User: My starting design is an antibody Fv against a ribbon-helix-helix domain-containing protein from Alphaproteobacteria. How does it sit on the target?

Target: MKKRSVTIHGHRTSISLEDPFWDSLNEIATKRGQSLASLITEIDKNRDGGLSSALRLFVFAELTQNDNG

Starting design: VH: EVQLVQSGAEVKKPGSSVKVSCKASGGSDRIILYSWVRQAPGQGLEWMGVIEASHGITNYAQKFQGRVTITADESTSTAYMELSSLRSEDTAVYYCARRKVSPGDNIEFKYWGQGTLVTVSS VL: NFMLTQPHSVSESPGKTVTISCTRSSGSITSSSVQWYQQRPGSAPTTVIYDNNKRRSGVPDRFSGSIDSSSNSASLTISGLKTEDEADYYCQSYDSSTKEYVFGGGTKLTVL

Backbone model:
């Protein structure tokens, strides 16, 4: 578990997330052609609950979906 | 390089519950997903649900919502599936399966346990 | 959920070609990737095709997968049939609206 700082809408936000989940977010952002900060901002906008929890749920959904992508 | 070993066969009465275990060994995956799939005698495969082991995030098939509980214990590398309010049509072989999660690979049910026969009879 | 319909059984002679269909009942077959599993009696399933048309490592190139959007179906084709191909075959896809994996009913392949 590591603390990381991300700027969301001009505000620095501290995120505590395990390396495997953080690495997965980076890979997804790269695959989509967007920055990690942009992806996290999208997830934060639509979240129910804490940001770290929303990021884990997002990674879970991405890993458990089949798509023709 | 991942091996999944399941608990032994069980005989249960209608209305009771069963809890099947799935112990993993080997592998180096950092995010671990266990799925449970069952197969009634002479019938096809039926997906029941999935768990992410470190945080206990689950998703259950609608058919089993309210009757199935999937859990994991990271300290023993073991996943569990509990099915309650058993009926005769729950007689099946229950498989645990683990997906390969790595860059560039498709998500698939790559590793399977040997299966656990659960028989529900009066 | 949608259903994946497969023929109950198919049979063909050694050396010949068989095609097993997998038809999706609602929504497009192209919405999610299709996997194919082989299961021999008493054994757990094993993957033969994933992501519509990719072979798992170690699967002979006589196994192929395809998608036909006009018939809303996937197909597993096995050419040069061998007696060792005799097994049950299942297609599998994903229903994004319910977030569930869906298996076809299975096809028993007999090699005569």
């Amino acid at each position: 578990m590591k603390k990381r700082s991300v700027t969301i809408h001009g505000h620095r936000t501290s995120i505590s997330l395990e390396d495997p989940f953080w690495d997965s977010l980076n890979e997804i952002a790269t695959k989509r052609g967007q920055s990690l900060a942009s992806l996290i901002t999208e997830i934060d906008k639509n979240r129910d609950g804490g940001l770290s929890s929303a990021l884990r749920l997002f990674v879970f959904a991405e890993l458990t979906q089949n798509d023709n992508g | 390089e991942v091996q999944l070993v399941q608990s032994g066969a069980e005989v249960k009465k209608p209305g009771s519950s069963v809890k099947v275990s799935c112990k993993a060994s080997g592998g180096s995956d950092r995010i671990i997903l266990y799925s449970w799939v069952r197969q009634a005698p002479g019938q096809g495969l039926e997906w029941m649900g999935v768990i992410e082991a470190s945080h206990g995030i689950t998703n259950y098939a609608q058919k089993f919502q309210g009757r199935v509980t999937i859990t994991a214990d990271e300290s023993t590398s073991t996943a569990y599936m509990e099915l309650s309010s058993l009926r005769s049509e729950d007689t099946a072989v229950y498989y645990c399966a683990r997906r390969k999660v790595s860059p560039g690979d498709n998500i698939e049910f790559k590793y399977w346990g040997q299966g656990t026969l659960v028989t529900v009879s009066s | 959920n949608f259903m994946l319909t497969q023929p109950h059984s198919v049979s063909e002679s050694p050396g010949k070609t068989v095609t097993i269909s997998c038809t999706r009942s609602s929504g497009s077959i192209t919405s999610s990737s299709v996997q194919w599993y082989q299961q021999r009696p008493g054994s757990a399933p094993t993957t033969v095709i994933y992501d519509n048309n990719k072979r798992r490592s170690g699967v002979p190139d006589r196994f192929s997968g395809s998608i036909d959007s006009s018939s809303n179906s996937a197909s597993l084709t096995i050419s040069g049939l061998k007696t060792e191909d005799e097994a049950d075959y299942y297609c599998q896809s994903y229903d994004s609206s319910t977030k569930e994996y869906v298996f076809g009913g299975g096809t028993k392949l007999t090699v005569l």

Expert: The structures I describe, like every gain, loss or tie, are computed estimates rather than measurements. Numbering is sequential along each chain.

The heavy chain covers a helical face. Heavy I31, L33, V50, E52, I57, N59 and V101 share a largely hydrophobic patch around target F21, F60 and L63. Heavy R30 pairs with target D23, and heavy H55 hydrogen-bonds to target E18 and R56. Light S32, Y94 and Y101 meet target T64 through N66, where a helix gives way to a loop.

User: What happens with heavy V50T and heavy V101I?

Expert: Heavy V50 rests against target F60 and T64, and heavy V101 against target L63. The pair is predicted to be harmful, so the start remains the baseline, the best design so far. The variant cannot be placed reliably. A hydroxyl beside the aromatic ring or extra bulk beside the leucine could be responsible.

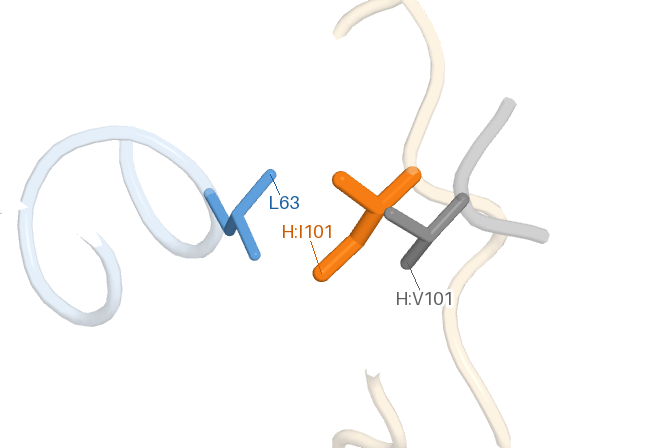
Heavy V101I is overlaid on the baseline pose near target L63, with the old side chain gray, the new one orange and the target blue. Each close-up shows one of several predicted models, with close polar atoms joined by dashes; the discussion ignores those that don't recur across predictions.

User: What about heavy R30D?

Expert: Heavy R30, in CDR-H1, lies against target P20 and forms a salt bridge with target D23. Predicted affinity falls, and the mutation is dropped. No dependable pose emerges, but aspartate would presumably replace an attraction with repulsion between like charges.

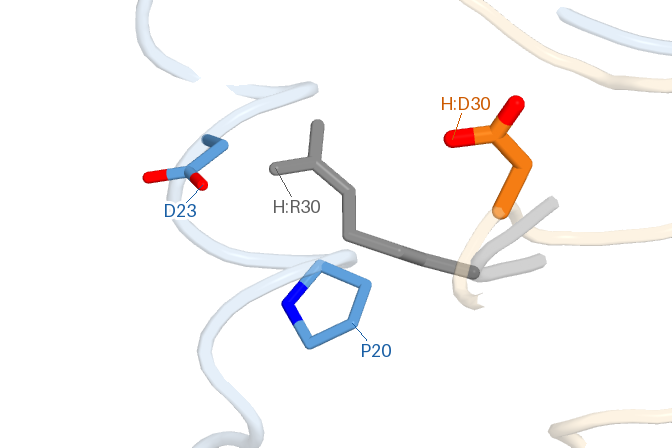
Heavy R30D is overlaid on the baseline pose beside target P20 and D23.

User: And light T30L with light Q35I?

Expert: Both are in CDR-L1, where light T30 has no lasting target contact and light Q35 only grazes target N66. The variant underperforms in silico and is set aside. Its placement is uncertain, and such sparse contacts do not explain the loss.

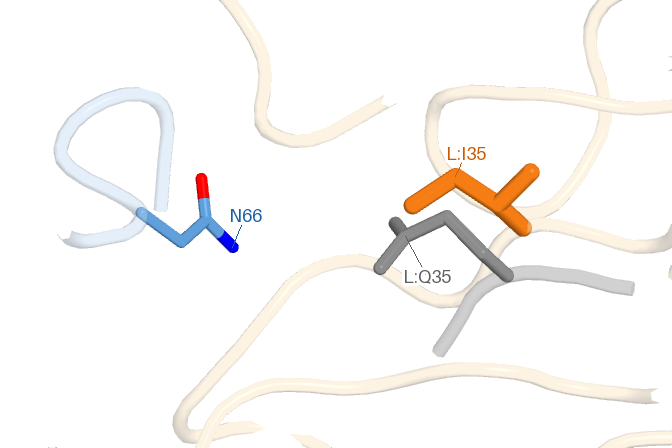
Light Q35I is shown with target N66.

User: How do heavy H55L and heavy I107Q fare?

Expert: Heavy H55, in CDR-H2, hydrogen-bonds to target E18 and R56 while leaning on target F21 and R56. Heavy I107, in CDR-H3, brushes target T64, Q65 and N66. This step is computed to be unfavorable, leaving the baseline in place. There is no trustworthy pose. Leucine cannot make histidine's side-chain hydrogen bonds, though either mutation could account for the result.

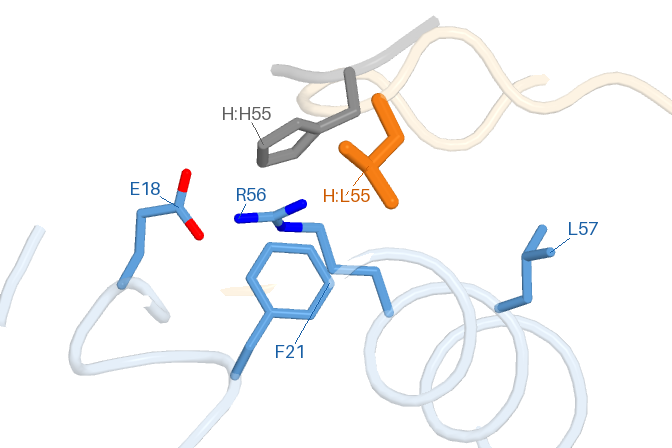
Heavy H55L is overlaid on the baseline pose among target E18, F21, R56 and L57.

User: What does heavy R30G do?

Expert: It removes the side chain that meets target P20 and D23. The variant is expected to be a weaker binder, so arginine stays. Its pose is unresolved, but since glycine adds no negative charge, losing arginine may be costly even without repulsion. Extra loop flexibility could also contribute.

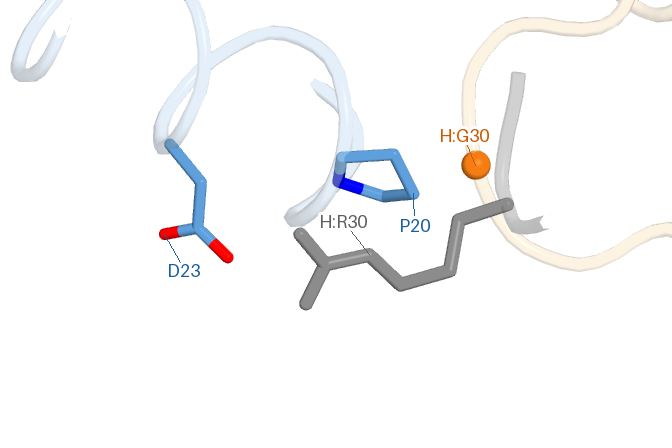
Heavy R30G is overlaid on the baseline pose near target P20 and D23.

User: What about light S32K?

Expert: Light S32, in CDR-L1, touches target N66 and hydrogen-bonds to its backbone. Predicted affinity rises, and this becomes the baseline. Light K32 still touches target N66, but now hydrogen-bonds to target Q65 and forms a salt bridge with target D67. Its reach and positive charge probably suit this polar, acidic loop.

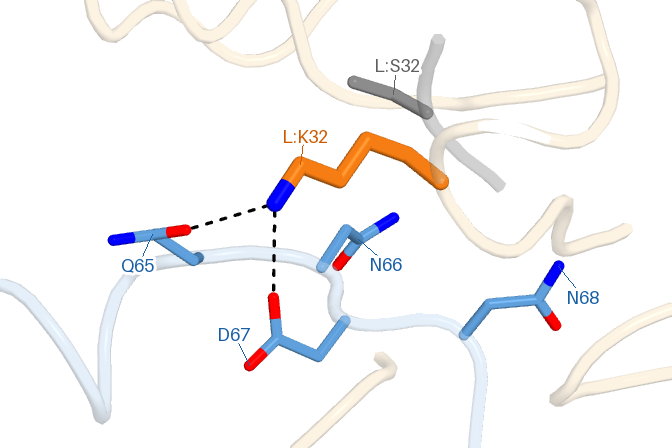
Light S32K is shown with target Q65, N66, D67 and N68.

User: And heavy N106R?

Expert: Heavy N106, in CDR-H3, makes no consistent contact with the target. The mutation is predicted to be harmless but brings no clear gain, so it is not kept. The arginine only skims target E62, L63 and D67. Being near acidic residues apparently offers little without a settled salt bridge.

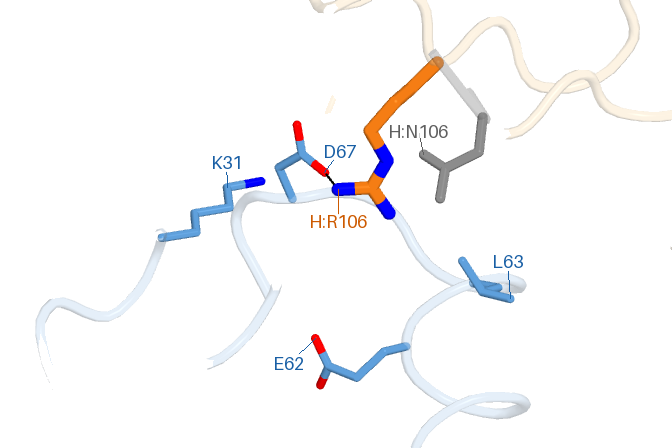
Heavy N106R is shown with target K31, E62, L63 and D67.

User: What happens with heavy T58Y?

Expert: Heavy T58, in CDR-H2, has only glancing contact with target F60. Predicted affinity falls sharply, and threonine stays. The variant has no reliable pose, and that faint contact hardly explains so large a loss. Its neighbors, heavy I57 and N59, both press against target F60, so a bulky ring might disturb their positioning.

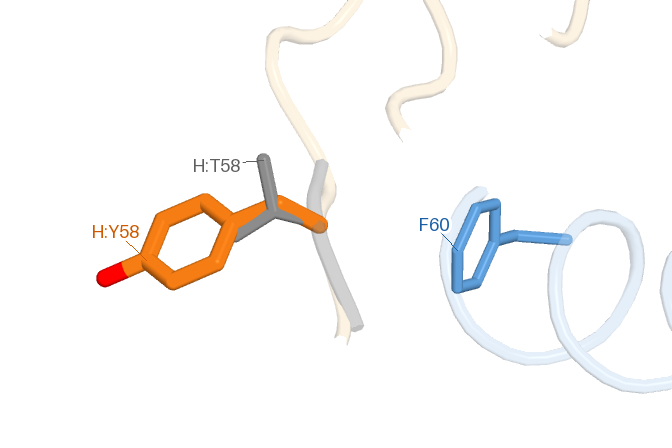
Heavy T58Y is overlaid on the baseline pose beside target F60.

User: How about heavy I107T?

Expert: In this baseline, heavy I107 has no persistent target contact. The mutation is computed to be strongly unfavorable and is discarded. The complex cannot be modelled with confidence, and direct contacts offer no explanation. Isoleucine may support the shape of CDR-H3 in a way that smaller, more polar threonine cannot.

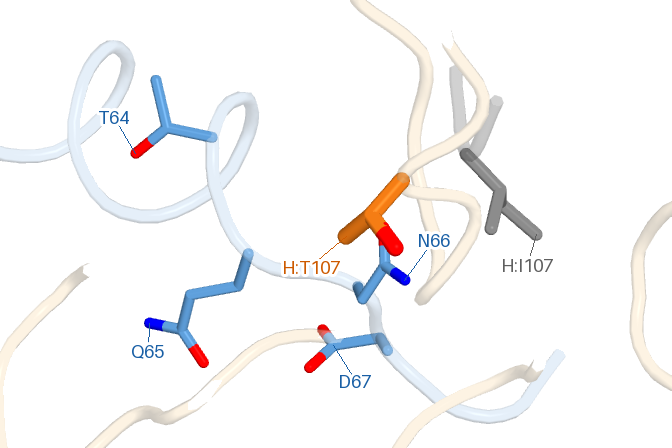
Heavy I107T is overlaid on the baseline pose near target T64, Q65, N66 and D67.

User: And heavy L33W together with heavy I107N?

Expert: Heavy L33, in CDR-H1, nestles against target F60 and L63, while heavy I107 again lacks a steady target partner. This variant is expected to be a much weaker binder, so the baseline holds. No clear pose is available. Tryptophan might crowd the hydrophobic patch, but the preceding step suggests that a polar replacement for heavy I107 could be damaging enough alone.

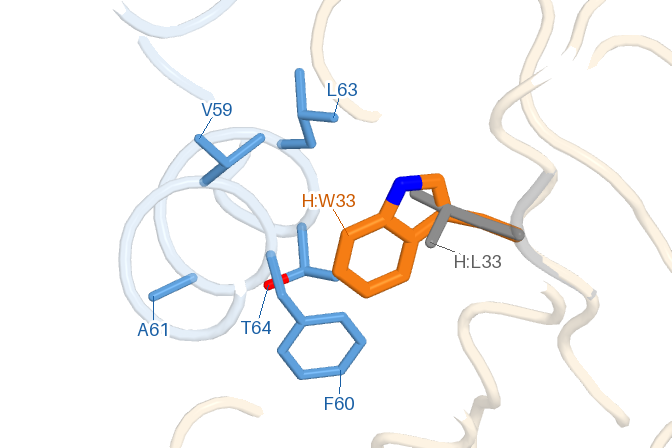
Heavy L33W is overlaid on the baseline pose among target V59, F60, A61, L63 and T64.

User: What does light Y101Q do?

Expert: Light Y101, in CDR-L3, lies against target T64 and hydrogen-bonds to its backbone. The variant outperforms the baseline in silico by a wide margin and replaces it. Light Q101 keeps that hydrogen bond and adds one to target N66, although the backbone of light S33 loses its bond to the same residue. A slimmer, flexible amide that can both donate and accept hydrogen bonds may fit this helix end better than a ring.

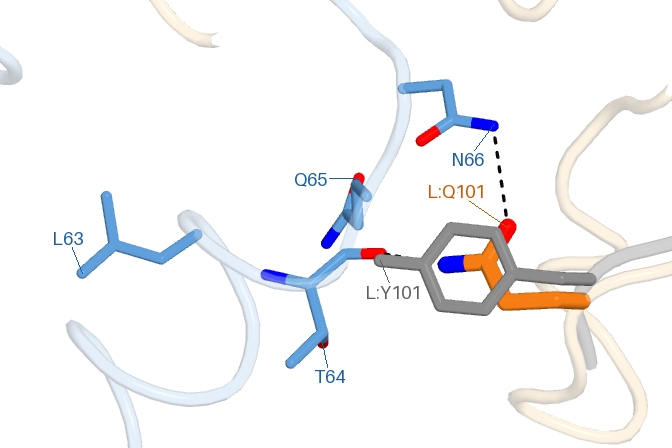
Light Y101Q is shown with target L63, T64, Q65 and N66.

User: What about heavy H55F?

Expert: Heavy H55 still hydrogen-bonds to target E18 and R56 and contacts target F21. Predicted affinity is about level, so histidine stays. Phenylalanine lies against the same residues without the hydrogen bonds. Elsewhere, heavy L33 gains contact with target L63, while light N52 and the backbone of light T30 hydrogen-bond to target N68. Ring packing, perhaps with those additions, seems to compensate.

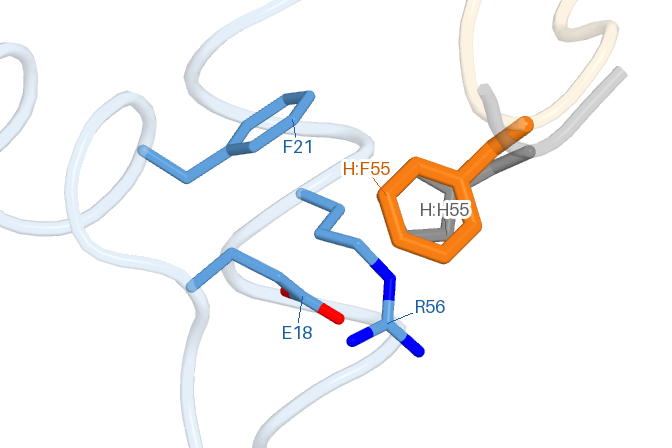
Heavy H55F is shown with target E18, F21 and R56.

User: How do heavy E108F and light K32N fare?

Expert: Heavy E108, in CDR-H3, just reaches target N66. Light K32 has its hydrogen bond to target Q65 and salt bridge with target D67. Together the mutations are computed to be roughly neutral, and neither is kept. Heavy F108 settles against target T64 and N66, while light N32 merely brushes target Q65. New packing may offset the lost polar contacts, but this step cannot separate the effects.

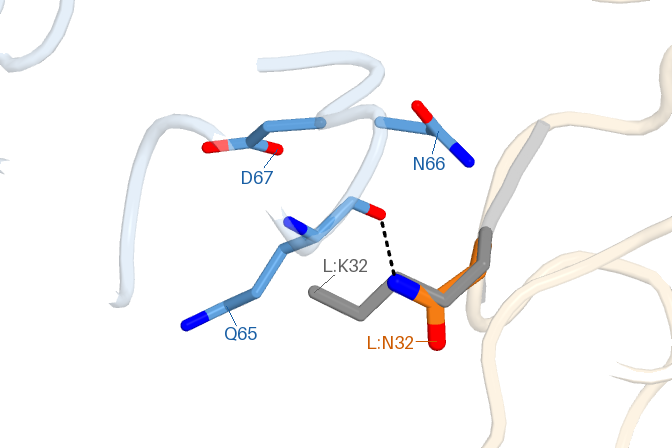
Light K32N is shown with target Q65, N66 and D67.

User: What about heavy N106R with light Y94Q?

Expert: Heavy N106 now grazes target N68, and light Y94, in CDR-L3, lies along target T64, Q65 and N66. The pair is predicted to be helpful, and both enter the baseline.

Light Q94 hydrogen-bonds to the backbone of target T64 and N66 and stays against target Q65 and N66, whereas heavy R106 scarcely meets target L63. Heavy L33 gains packing with target L63 and T64, and heavy R99 gains a hydrogen bond to the backbone of target Q65. Light Q101 gives up its bond to target T64. Glutamine seems the likelier contributor, since heavy N106R alone is neutral on an earlier baseline, but light Y94Q is not assessed separately.

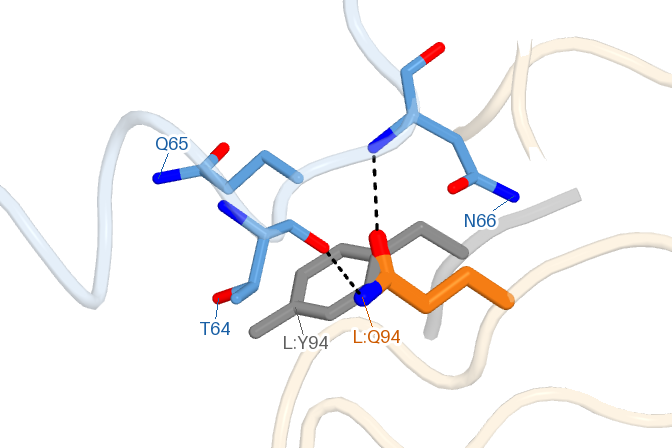
Light Y94Q is shown with target T64, Q65 and N66.

User: And heavy H55W with light Q35Y?

Expert: Heavy H55 retains its contacts with target E18, F21 and R56, and light Q35 lightly touches target N66. The variant performs about equally in silico, leaving the baseline unchanged. Heavy W55 covers target M1, E18, F21 and R56 and hydrogen-bonds to target E18, while light Y35 rests on target N66. Both sites appear to have room for larger rings, without an evident net benefit.

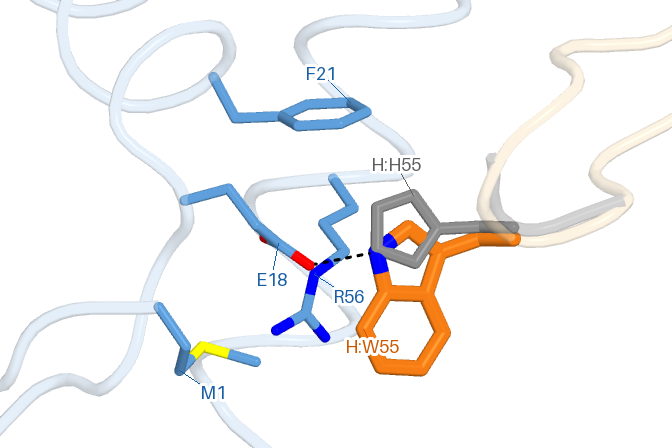
Heavy H55W is shown with target M1, E18, F21 and R56.

User: What happens with heavy R30L and light S33Y?

Expert: Heavy R30 contacts target P20 and pairs with target D23, while light S33, in CDR-L1, skims target N66. Predicted affinity falls steeply, and the pair is rejected. Heavy L30 loses the salt bridge and hardly reaches target P20. Light Y33 spreads over target N66, D67 and N68 and makes a backbone-to-backbone hydrogen bond with target N66, but light Q101 loses its bond there. The missing arginine fits the other losses at heavy R30, though the light-chain rearrangement may also matter.

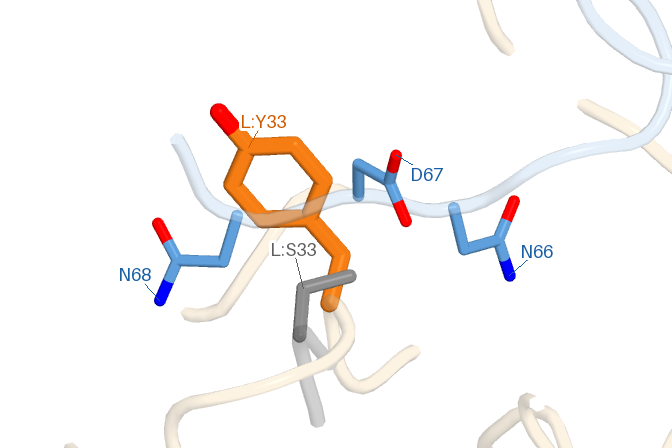
Light S33Y is shown with target N66, D67 and N68.

User: Which design comes out best overall?

Expert: It carries light S32K, light Y101Q, light Y94Q and heavy N106R. It is expected to be a much stronger binder than the start, and its interface is modelled with confidence.

Final design: VH: EVQLVQSGAEVKKPGSSVKVSCKASGGSDRIILYSWVRQAPGQGLEWMGVIEASHGITNYAQKFQGRVTITADESTSTAYMELSSLRSEDTAVYYCARRKVSPGDRIEFKYWGQGTLVTVSS VL: NFMLTQPHSVSESPGKTVTISCTRSSGSITSKSVQWYQQRPGSAPTTVIYDNNKRRSGVPDRFSGSIDSSSNSASLTISGLKTEDEADYYCQSQDSSTKEQVFGGGTKLTVL

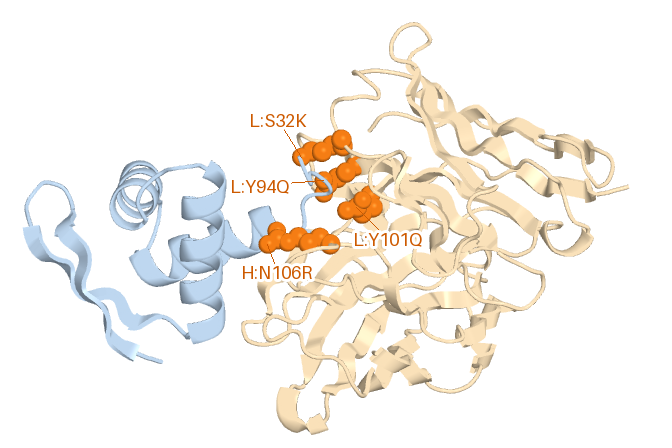
The whole final complex shows the target in pale blue and the binder in pale orange, with side chains that differ from the start as orange spheres.

User: So what does this target want from a binder?

Expert: On the helical face, the predictions favor keeping aliphatic side chains at heavy I31, L33, V50, I57 and V101, around target F21, F60 and L63. That rests on contacts and paired mutations, so individual preferences remain uncertain. At the edge, they favor positively charged heavy R30 opposite target D23. Heavy H55 appears to suit a ring, with phenylalanine tolerated alone and tryptophan within a pair.

Along target T64 through D67, they favor flexible polar side chains. Glutamine takes the place of tyrosine at light Q101 and, with less direct evidence, light Q94, supplying hydrogen bonds around the helix end. Light K32 reaches target Q65, although its salt bridge is absent from the final model, and heavy R99 bonds to the backbone of target L63 and Q65.

The predictions argue against removing heavy R30, putting tyrosine at heavy T58 or making heavy I107 polar. The latter two positions hardly touch the target, so sparse contact does not mean a residue is free to change.